The target was a DUF1902 domain-containing protein from Rhizobiaceae.

Target sequence: MKTVSIIVRALWDEDAGVWVASSHDIDGLALGAETVELLEKKALAAITDLIELNGVDSDLPEIPIHFMAEHLAKIPNPAF

Starting antibody Fv, numbered sequentially along VH and VL: VH: QVQLVQSGAEVKKPGASVKVSCKAFGYTFTSYYIHWVRQAPGQGLEWVGWILSLLDDTNYAQKFQGRVTMTRDTSISTAYMELSRLRSDDTAVYYCARFLYAAIRGGRTHYWGQGTMVTVSS VL: DIQMTQSPSSVSASVGDRVTIACRASQSIWIELNWYQQRPGKAPQLLIYAASNLQSGVPSRFSGSGSGTDFTLTINSLQPEDFATYYCQQDLSDSDTFGGGTKLEIK

Computed backbone of the complex, before any changes:
Amino acid sequence: MKTVSIIVRALWDEDAGVWVASSHDIDGLALGAETVELLEKKALAAITDLIELNGVDSDLPEIPIHFMAEHLAKIPNPAF
Amino acid sequence: QVQLVQSGAEVKKPGASVKVSCKAFGYTFTSYYIHWVRQAPGQGLEWVGWILSLLDDTNYAQKFQGRVTMTRDTSISTAYMELSRLRSDDTAVYYCARFLYAAIRGGRTHYWGQGTMVTVSS
Amino acid sequence: DIQMTQSPSSVSASVGDRVTIACRASQSIWIELNWYQQRPGKAPQLLIYAASNLQSGVPSRFSGSGSGTDFTLTINSLQPEDFATYYCQQDLSDSDTFGGGTKLEIK
């Protein structure tokens, strides 16, 4: 199956106070960073390294990366 | 066989500038995430900054802001660190290192240059 | 900046001993902690990455543990080649920082 794009999910780990990146589309990606901006930079560099090491099934001259950051937040209900 | 080879030792006077080069050999990875780390005689390691060629980005330790410039020439696989307005406490061995942030089962690889001694004396 | 505090600053030990070196971060760095060995006159070499993972080619007598703020490097059954200086380093933030180092000396 040819790789169309790579999805990177960035989740805030509340207990550790860090952003953690992972992906189902590229094996071996597991990174932490203080900010989501740094995490993206580290993730893009790491994906490049993993592809050079392990290859990728893609004919694209540039591989699209979907970097998706998620943070669950809560507010007190003002109508309660 | 990845190897980082740095330029030779430098002797400078206070107020001058120095530019250290770091050339990569045998490296097939396209990661241009190069760190510069210095070590004064008998002292510990001190991070100076990094350059990430993939995104045309740099970041410097606050102590070096305004005095350090990191550049690269990807066509010859070479990174540079220039430090200006040198003082005697800038005397140190300056290392380049390629930090790979990939979480690879079986190892994350870091490569270090041999170091460049910069001596600042009047 | 995240401050990294190593202890002890030096330790004297004999071949065959077990040595433990501590590293503390001023704030949580999760597991983004690396350990380096530096022999005199040589560039540092990576031993442990992400707190507990042995770099390829590093002997199994080295181990790392910890997360959050408190980390430990352990060397079981010291060998003559292990007498060196050891540094921890965080790479969670933009500004990578090193601990002050621990010099391991022969007794």

All structures and binding outcomes here are computational predictions, not assay results.

## Variant 1

VH L52V, L55V and D57K ranked worse than the starting design, the first reference. No reliable pose emerged. VH Leu55 had rested against target Lys41 and Leu44, and VH Asp57 had formed a salt bridge with that lysine, so reversing its charge probably introduced repulsion.

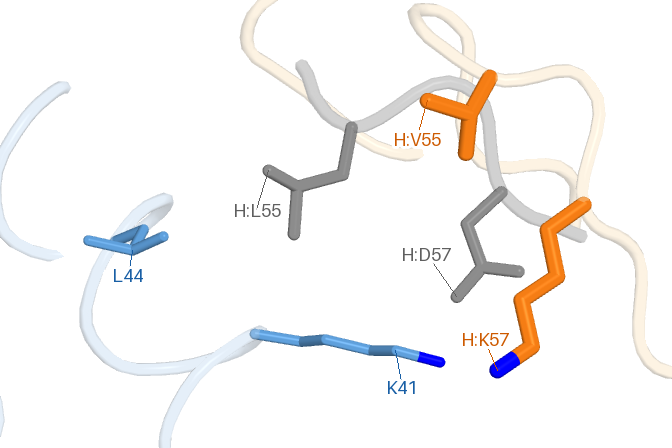
VH D57K and L55V near target Lys41 and Leu44, with old side chains gray, new ones orange and target residues blue. Each close-up shows one of several predicted models, with close polar atoms joined by dashes; the text counts only contacts that most of the models share.

## Variant 2

VH Y101K and A103I with VL L92K and S93K greatly reduced predicted binding. The new arrangement was uncertain. Previously, VH Tyr101 had leaned on target Lys42, while VL Leu92 covered target Val18 and Gly32 through Glu34. Lysine may suit neither the positive neighbour nor that largely nonpolar patch.

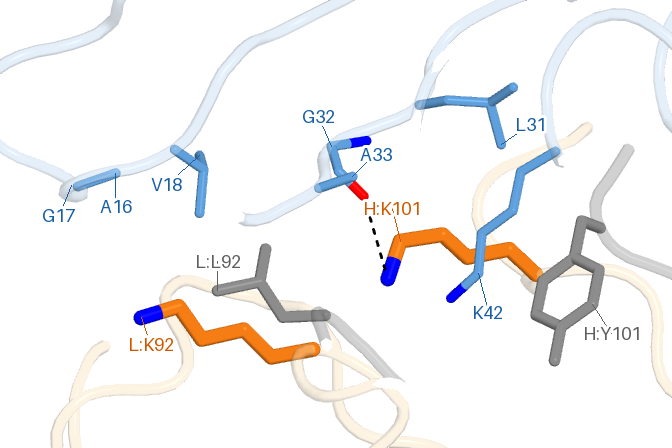
VL L92K and VH Y101K near target Val18, Gly32, Ala33 and Lys42.

## Variant 3

Combining VH L52D and L54Y with VL W30L and D91S made the modelled interaction much weaker. VL Trp30 had spanned target Ala16, Val18, Val20, Leu31 and Gly32, and VH Leu54 had met target Leu44 and Ala45. Without a dependable new pose, the cause remained unresolved.

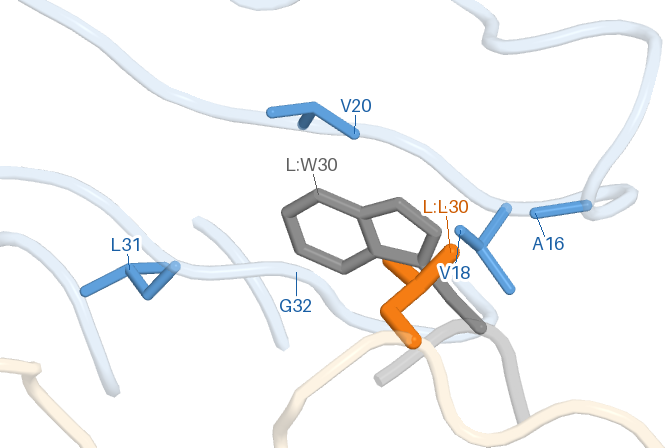
VL W30L near target Ala16, Val18, Val20, Leu31 and Gly32.

## Variant 4

VH Y27D and L52V with VL D91N left predicted binding essentially unchanged, and the reference stood. VL Asn91 kept the backbone hydrogen bond to target Lys42. VH Asp27 brought like charge near target Glu52, which lost two hydrogen bonds, perhaps offset by a new one between VH Ser31 and target Thr48.

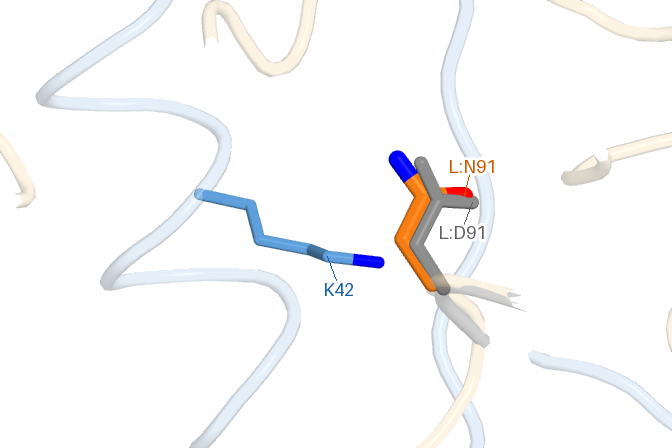
VL D91N beside target Lys42.

## Variant 5

VH F29S, T30E, S31Y and Y33F far outperformed the reference in silico, and all were carried forward. VH Tyr31 settled against target Leu44, Ala45 and Thr48, and VH Phe33 against target Lys41, Lys42 and Ala45, replacing marginal contacts. VH Ser29 traded phenylalanine's packing for a side-chain hydrogen bond to target Glu52, while VH Glu30 disengaged. Fuller coverage of the helix plausibly helped, though no mutation was isolated.

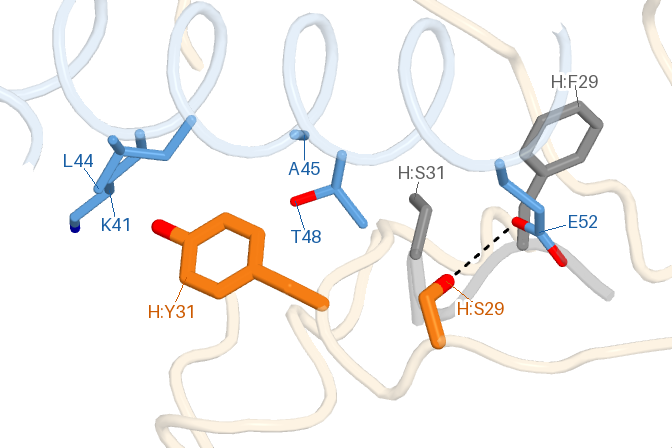
VH S31Y and F29S near target Leu44, Ala45, Thr48 and Glu52, with the old binder overlaid on the new pose.

## Variant 6

VH Y31K, L100I and R108F were predicted to impair binding. VH Lys31 only grazed the helix that tyrosine had covered, and VH Ser29 lost its bond to target Glu52. New packing by VH Phe108 against target Asp49 and Leu53 apparently did not compensate.

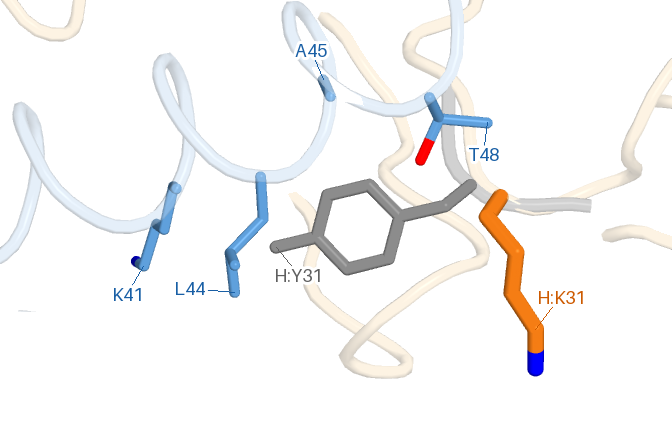
VH Y31K near target Leu44, Ala45 and Thr48.

## Variant 7

With VH S29I and D57L plus VL S28G, predicted binding was reduced. Hydrogen bonds to target Glu52 and the Ala16 backbone disappeared. VH Leu57 lay against target Lys41 but could not pair with its charge, suggesting that nonpolar contact replaced these polar links poorly.

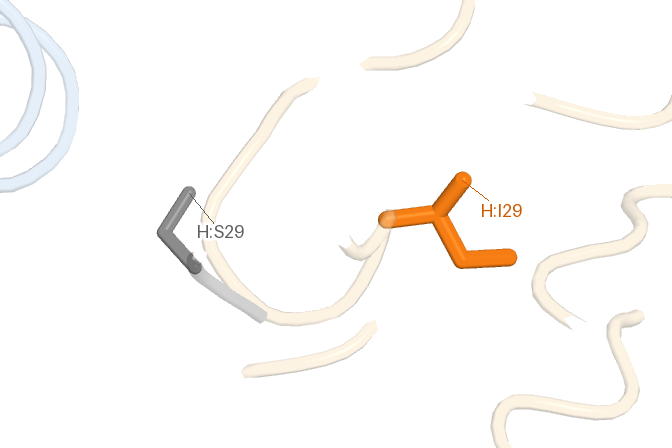
VH S29I, with the old binder overlaid on the new pose and no target residue close enough to draw.

## Variant 8

VH Y27N and A103F with VL W30M and L92I underperformed in silico. VL Met30 lacked tryptophan's contacts with target Leu31 and Gly32, and VL Ile92 kept its backbone bond to target Glu34 but lost the packing there. These losses may have outweighed the contacts VH Phe103 gained with target Gly28 and Ala30.

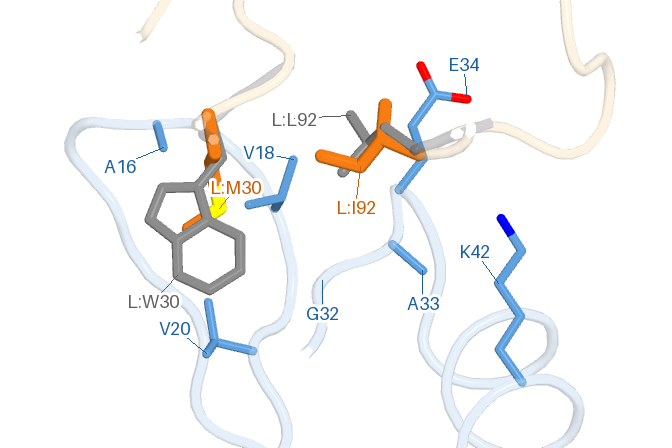
VL L92I and W30M near target Val18, Val20, Gly32 and Glu34.

## Variant 9

The variant carrying VH D57R with VL S28E and S93R ranked far worse. VL Arg93 gained a salt bridge to target Glu34, but VL Gln27 and Leu92 lost their hydrogen bonds to it, and VH Arg57 disengaged from target Lys41. One new ion pair seemingly could not offset so much.

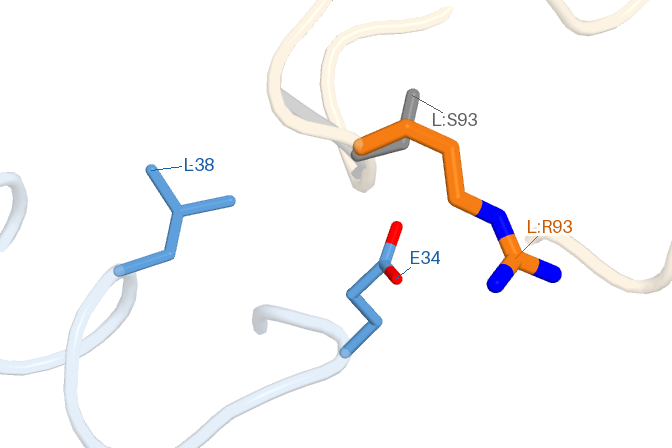
VL S93R near target Glu34 and Leu38.

## Variant 10

After VH T28I, Y31F, L52W and D57K, the modelled interaction weakened sharply. Although VH Trp52 reached target Leu44, VH Lys57 faced target Lys41, probably repelling it. VH Phe31 covered less helix than tyrosine, and target Glu52 lost its links to VH positions 28, 29 and 98.

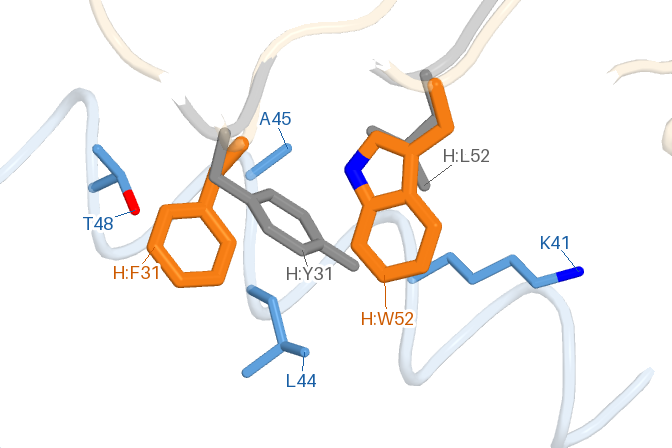
VH Y31F and L52W near target Lys41, Leu44, Ala45 and Thr48.

## Variant 11

VH A103M, I104Y and R105H with VL W30I were predicted to impair binding severely. The backbone bond to target Gly28 shifted from VH position 104 to 103, and VH Tyr104 met target Leu50. VL Ile30 retained only target Ala16 and Val18. These contacts did not clearly explain so large a decline.

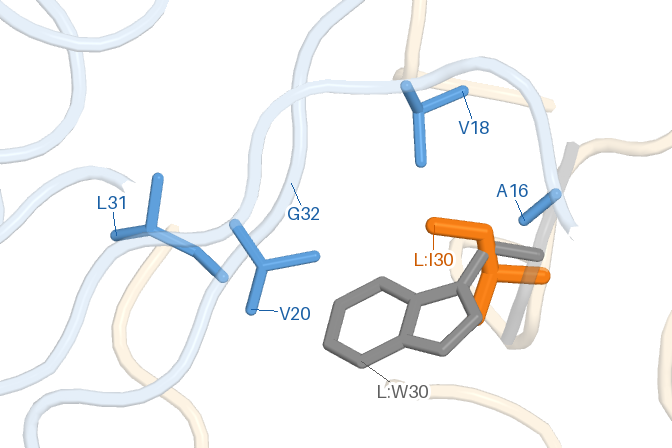
VL W30I near target Ala16, Val18, Val20, Leu31 and Gly32.

## Variant 12

VH Y31S, Y32H, L52F and G107V improved predicted binding, giving a new reference. VH Ser31 exchanged aromatic packing for backbone and side-chain hydrogen bonds to target Thr48. VH Phe52 kept contact with target Lys41 and added Leu44, while VH Trp50 also closed against that lysine. Its long hydrocarbon stem plausibly suited aromatic neighbours.

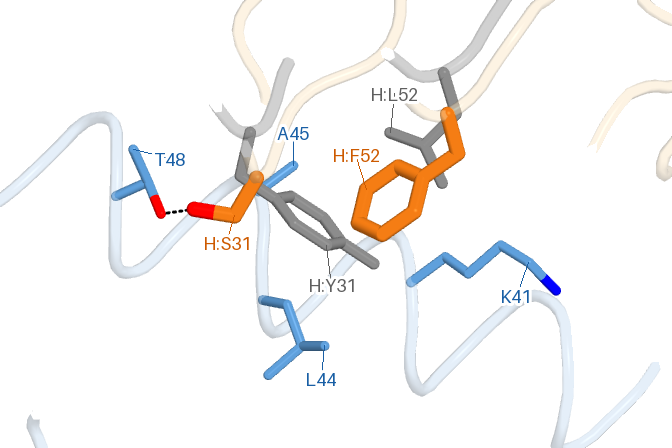
VH Y31S and L52F near target Lys41, Leu44 and Thr48.

## Variant 13

VH S31K, L54V and V107K with VL D91S ranked worse. Backbone bonds survived at VH Lys31 and VL Ser91, but the side-chain hydrogen bond to target Thr48 and a salt bridge to target Lys42 vanished. VH Ser29 also released target Glu52, so lost polar pairing was a likely cause.

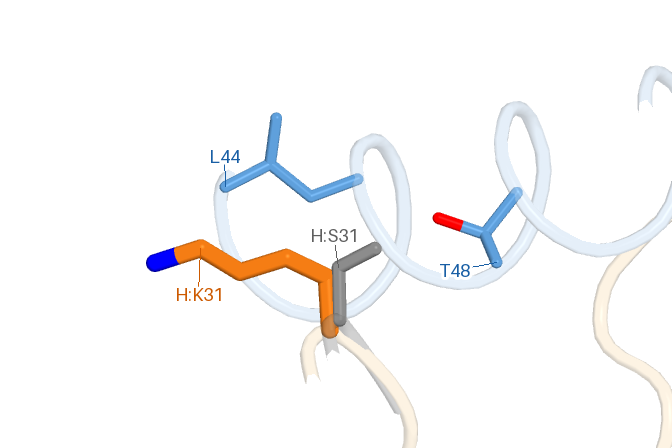
VH S31K near target Leu44 and Thr48.

## Variant 14

With VH L54Y, D57Y and I104N plus VL W30R, predicted binding was greatly reduced. VH Tyr57 touched target Lys41 without a salt bridge, and VH Asn104 gave up isoleucine's contact with target Leu50. VL Arg30 covered less surface, while VL Glu32 and Asp91 lost their salt bridges to target Lys42. Any of these could have contributed.

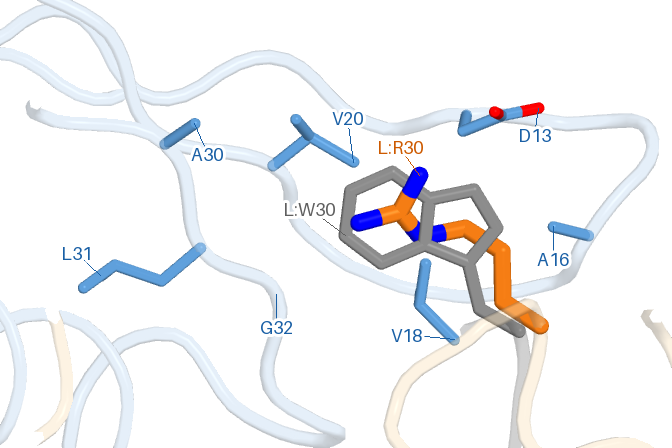
VL W30R near target Asp13, Ala16, Val18 and Val20.

## Variant 15

VH S31R, F52Y and R98S with VL S28K underperformed by a wide margin in silico. VH Arg31 paired with target Glu52 but abandoned Thr48, and VH Tyr52 lost target Leu44. Removing VH Arg98, which had bridged both target Asp49 and Glu52, was probably costly too.

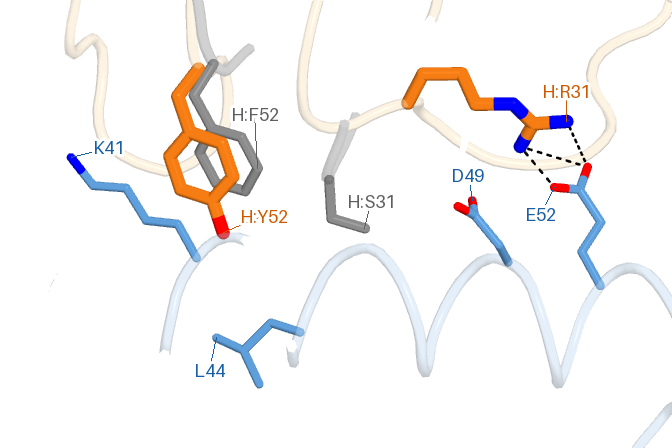
VH S31R and F52Y near target Lys41, Leu44, Asp49 and Glu52, with the old binder overlaid on the new pose.

## Variant 16

VH L100G and A102G with VL W30S strengthened the modelled interaction and were retained. The VH Gly102 backbone bonded to target Asp49, VH Ala103 bonded to target Gly28, and VH Ile104 reached target Asp27. Glycine may have let the loop fit more closely. VL Ser30 kept only target Val18, so tryptophan's broad coverage was dispensable in this combination.

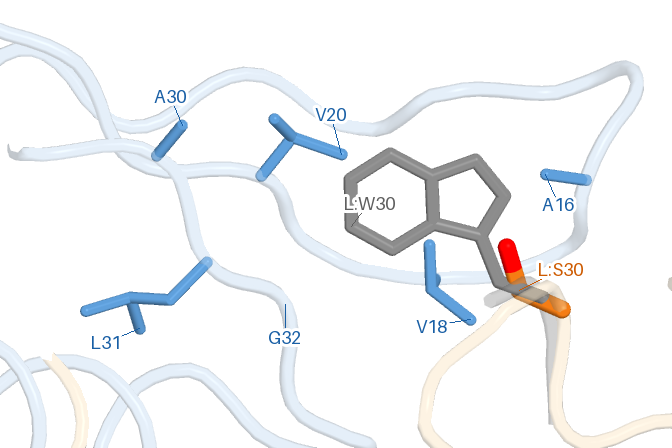
VL W30S near target Ala16, Val18, Val20 and Leu31.

## The resulting design

The best design combined variants 5, 12 and 16 and ranked far better than the start: VH: QVQLVQSGAEVKKPGASVKVSCKAFGYTSESHFIHWVRQAPGQGLEWVGWIFSLLDDTNYAQKFQGRVTMTRDTSISTAYMELSRLRSDDTAVYYCARFGYGAIRGVRTHYWGQGTMVTVSS VL: DIQMTQSPSSVSASVGDRVTIACRASQSISIELNWYQQRPGKAPQLLIYAASNLQSGVPSRFSGSGSGTDFTLTINSLQPEDFATYYCQQDLSDSDTFGGGTKLEIK

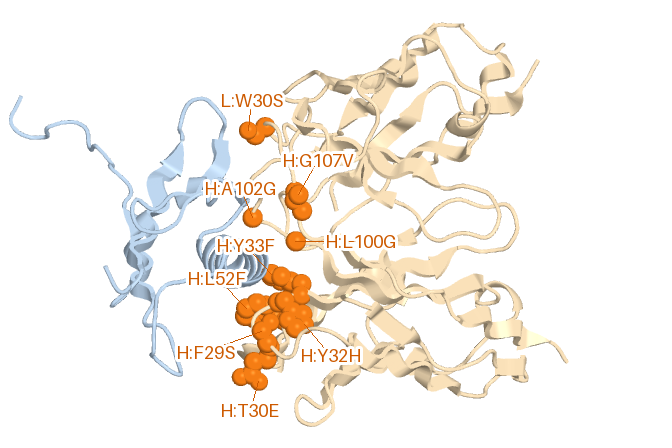
The final complex, with the target pale blue, the binder pale orange and side chains differing from the start as orange spheres.

Along the target helix, the predictions favored aromatics at VH 33, 50 and 52 around target Lys41, with VH Asp57 pairing its charge. They also favored small hydrogen-bonding side chains at VH 29 and 31 for target Glu52 and Thr48, and VH Arg98 for target Asp49 and Glu52.

In the third VH loop, glycines at 100 and 102 accompanied an aromatic at 101, against target Lys42 and Ala46, and a nonpolar side chain at 104, against target Leu50 and Leu53. VL Leu92 and Glu32 held the target's Gly32 to Glu34 stretch through packing and hydrogen bonds to its backbone.

The predictions disfavored every variant that replaced VH Asp57 or VL Leu92, or put positive charge at VH 31. Because mutations always came in groups, these preferences remain inferences.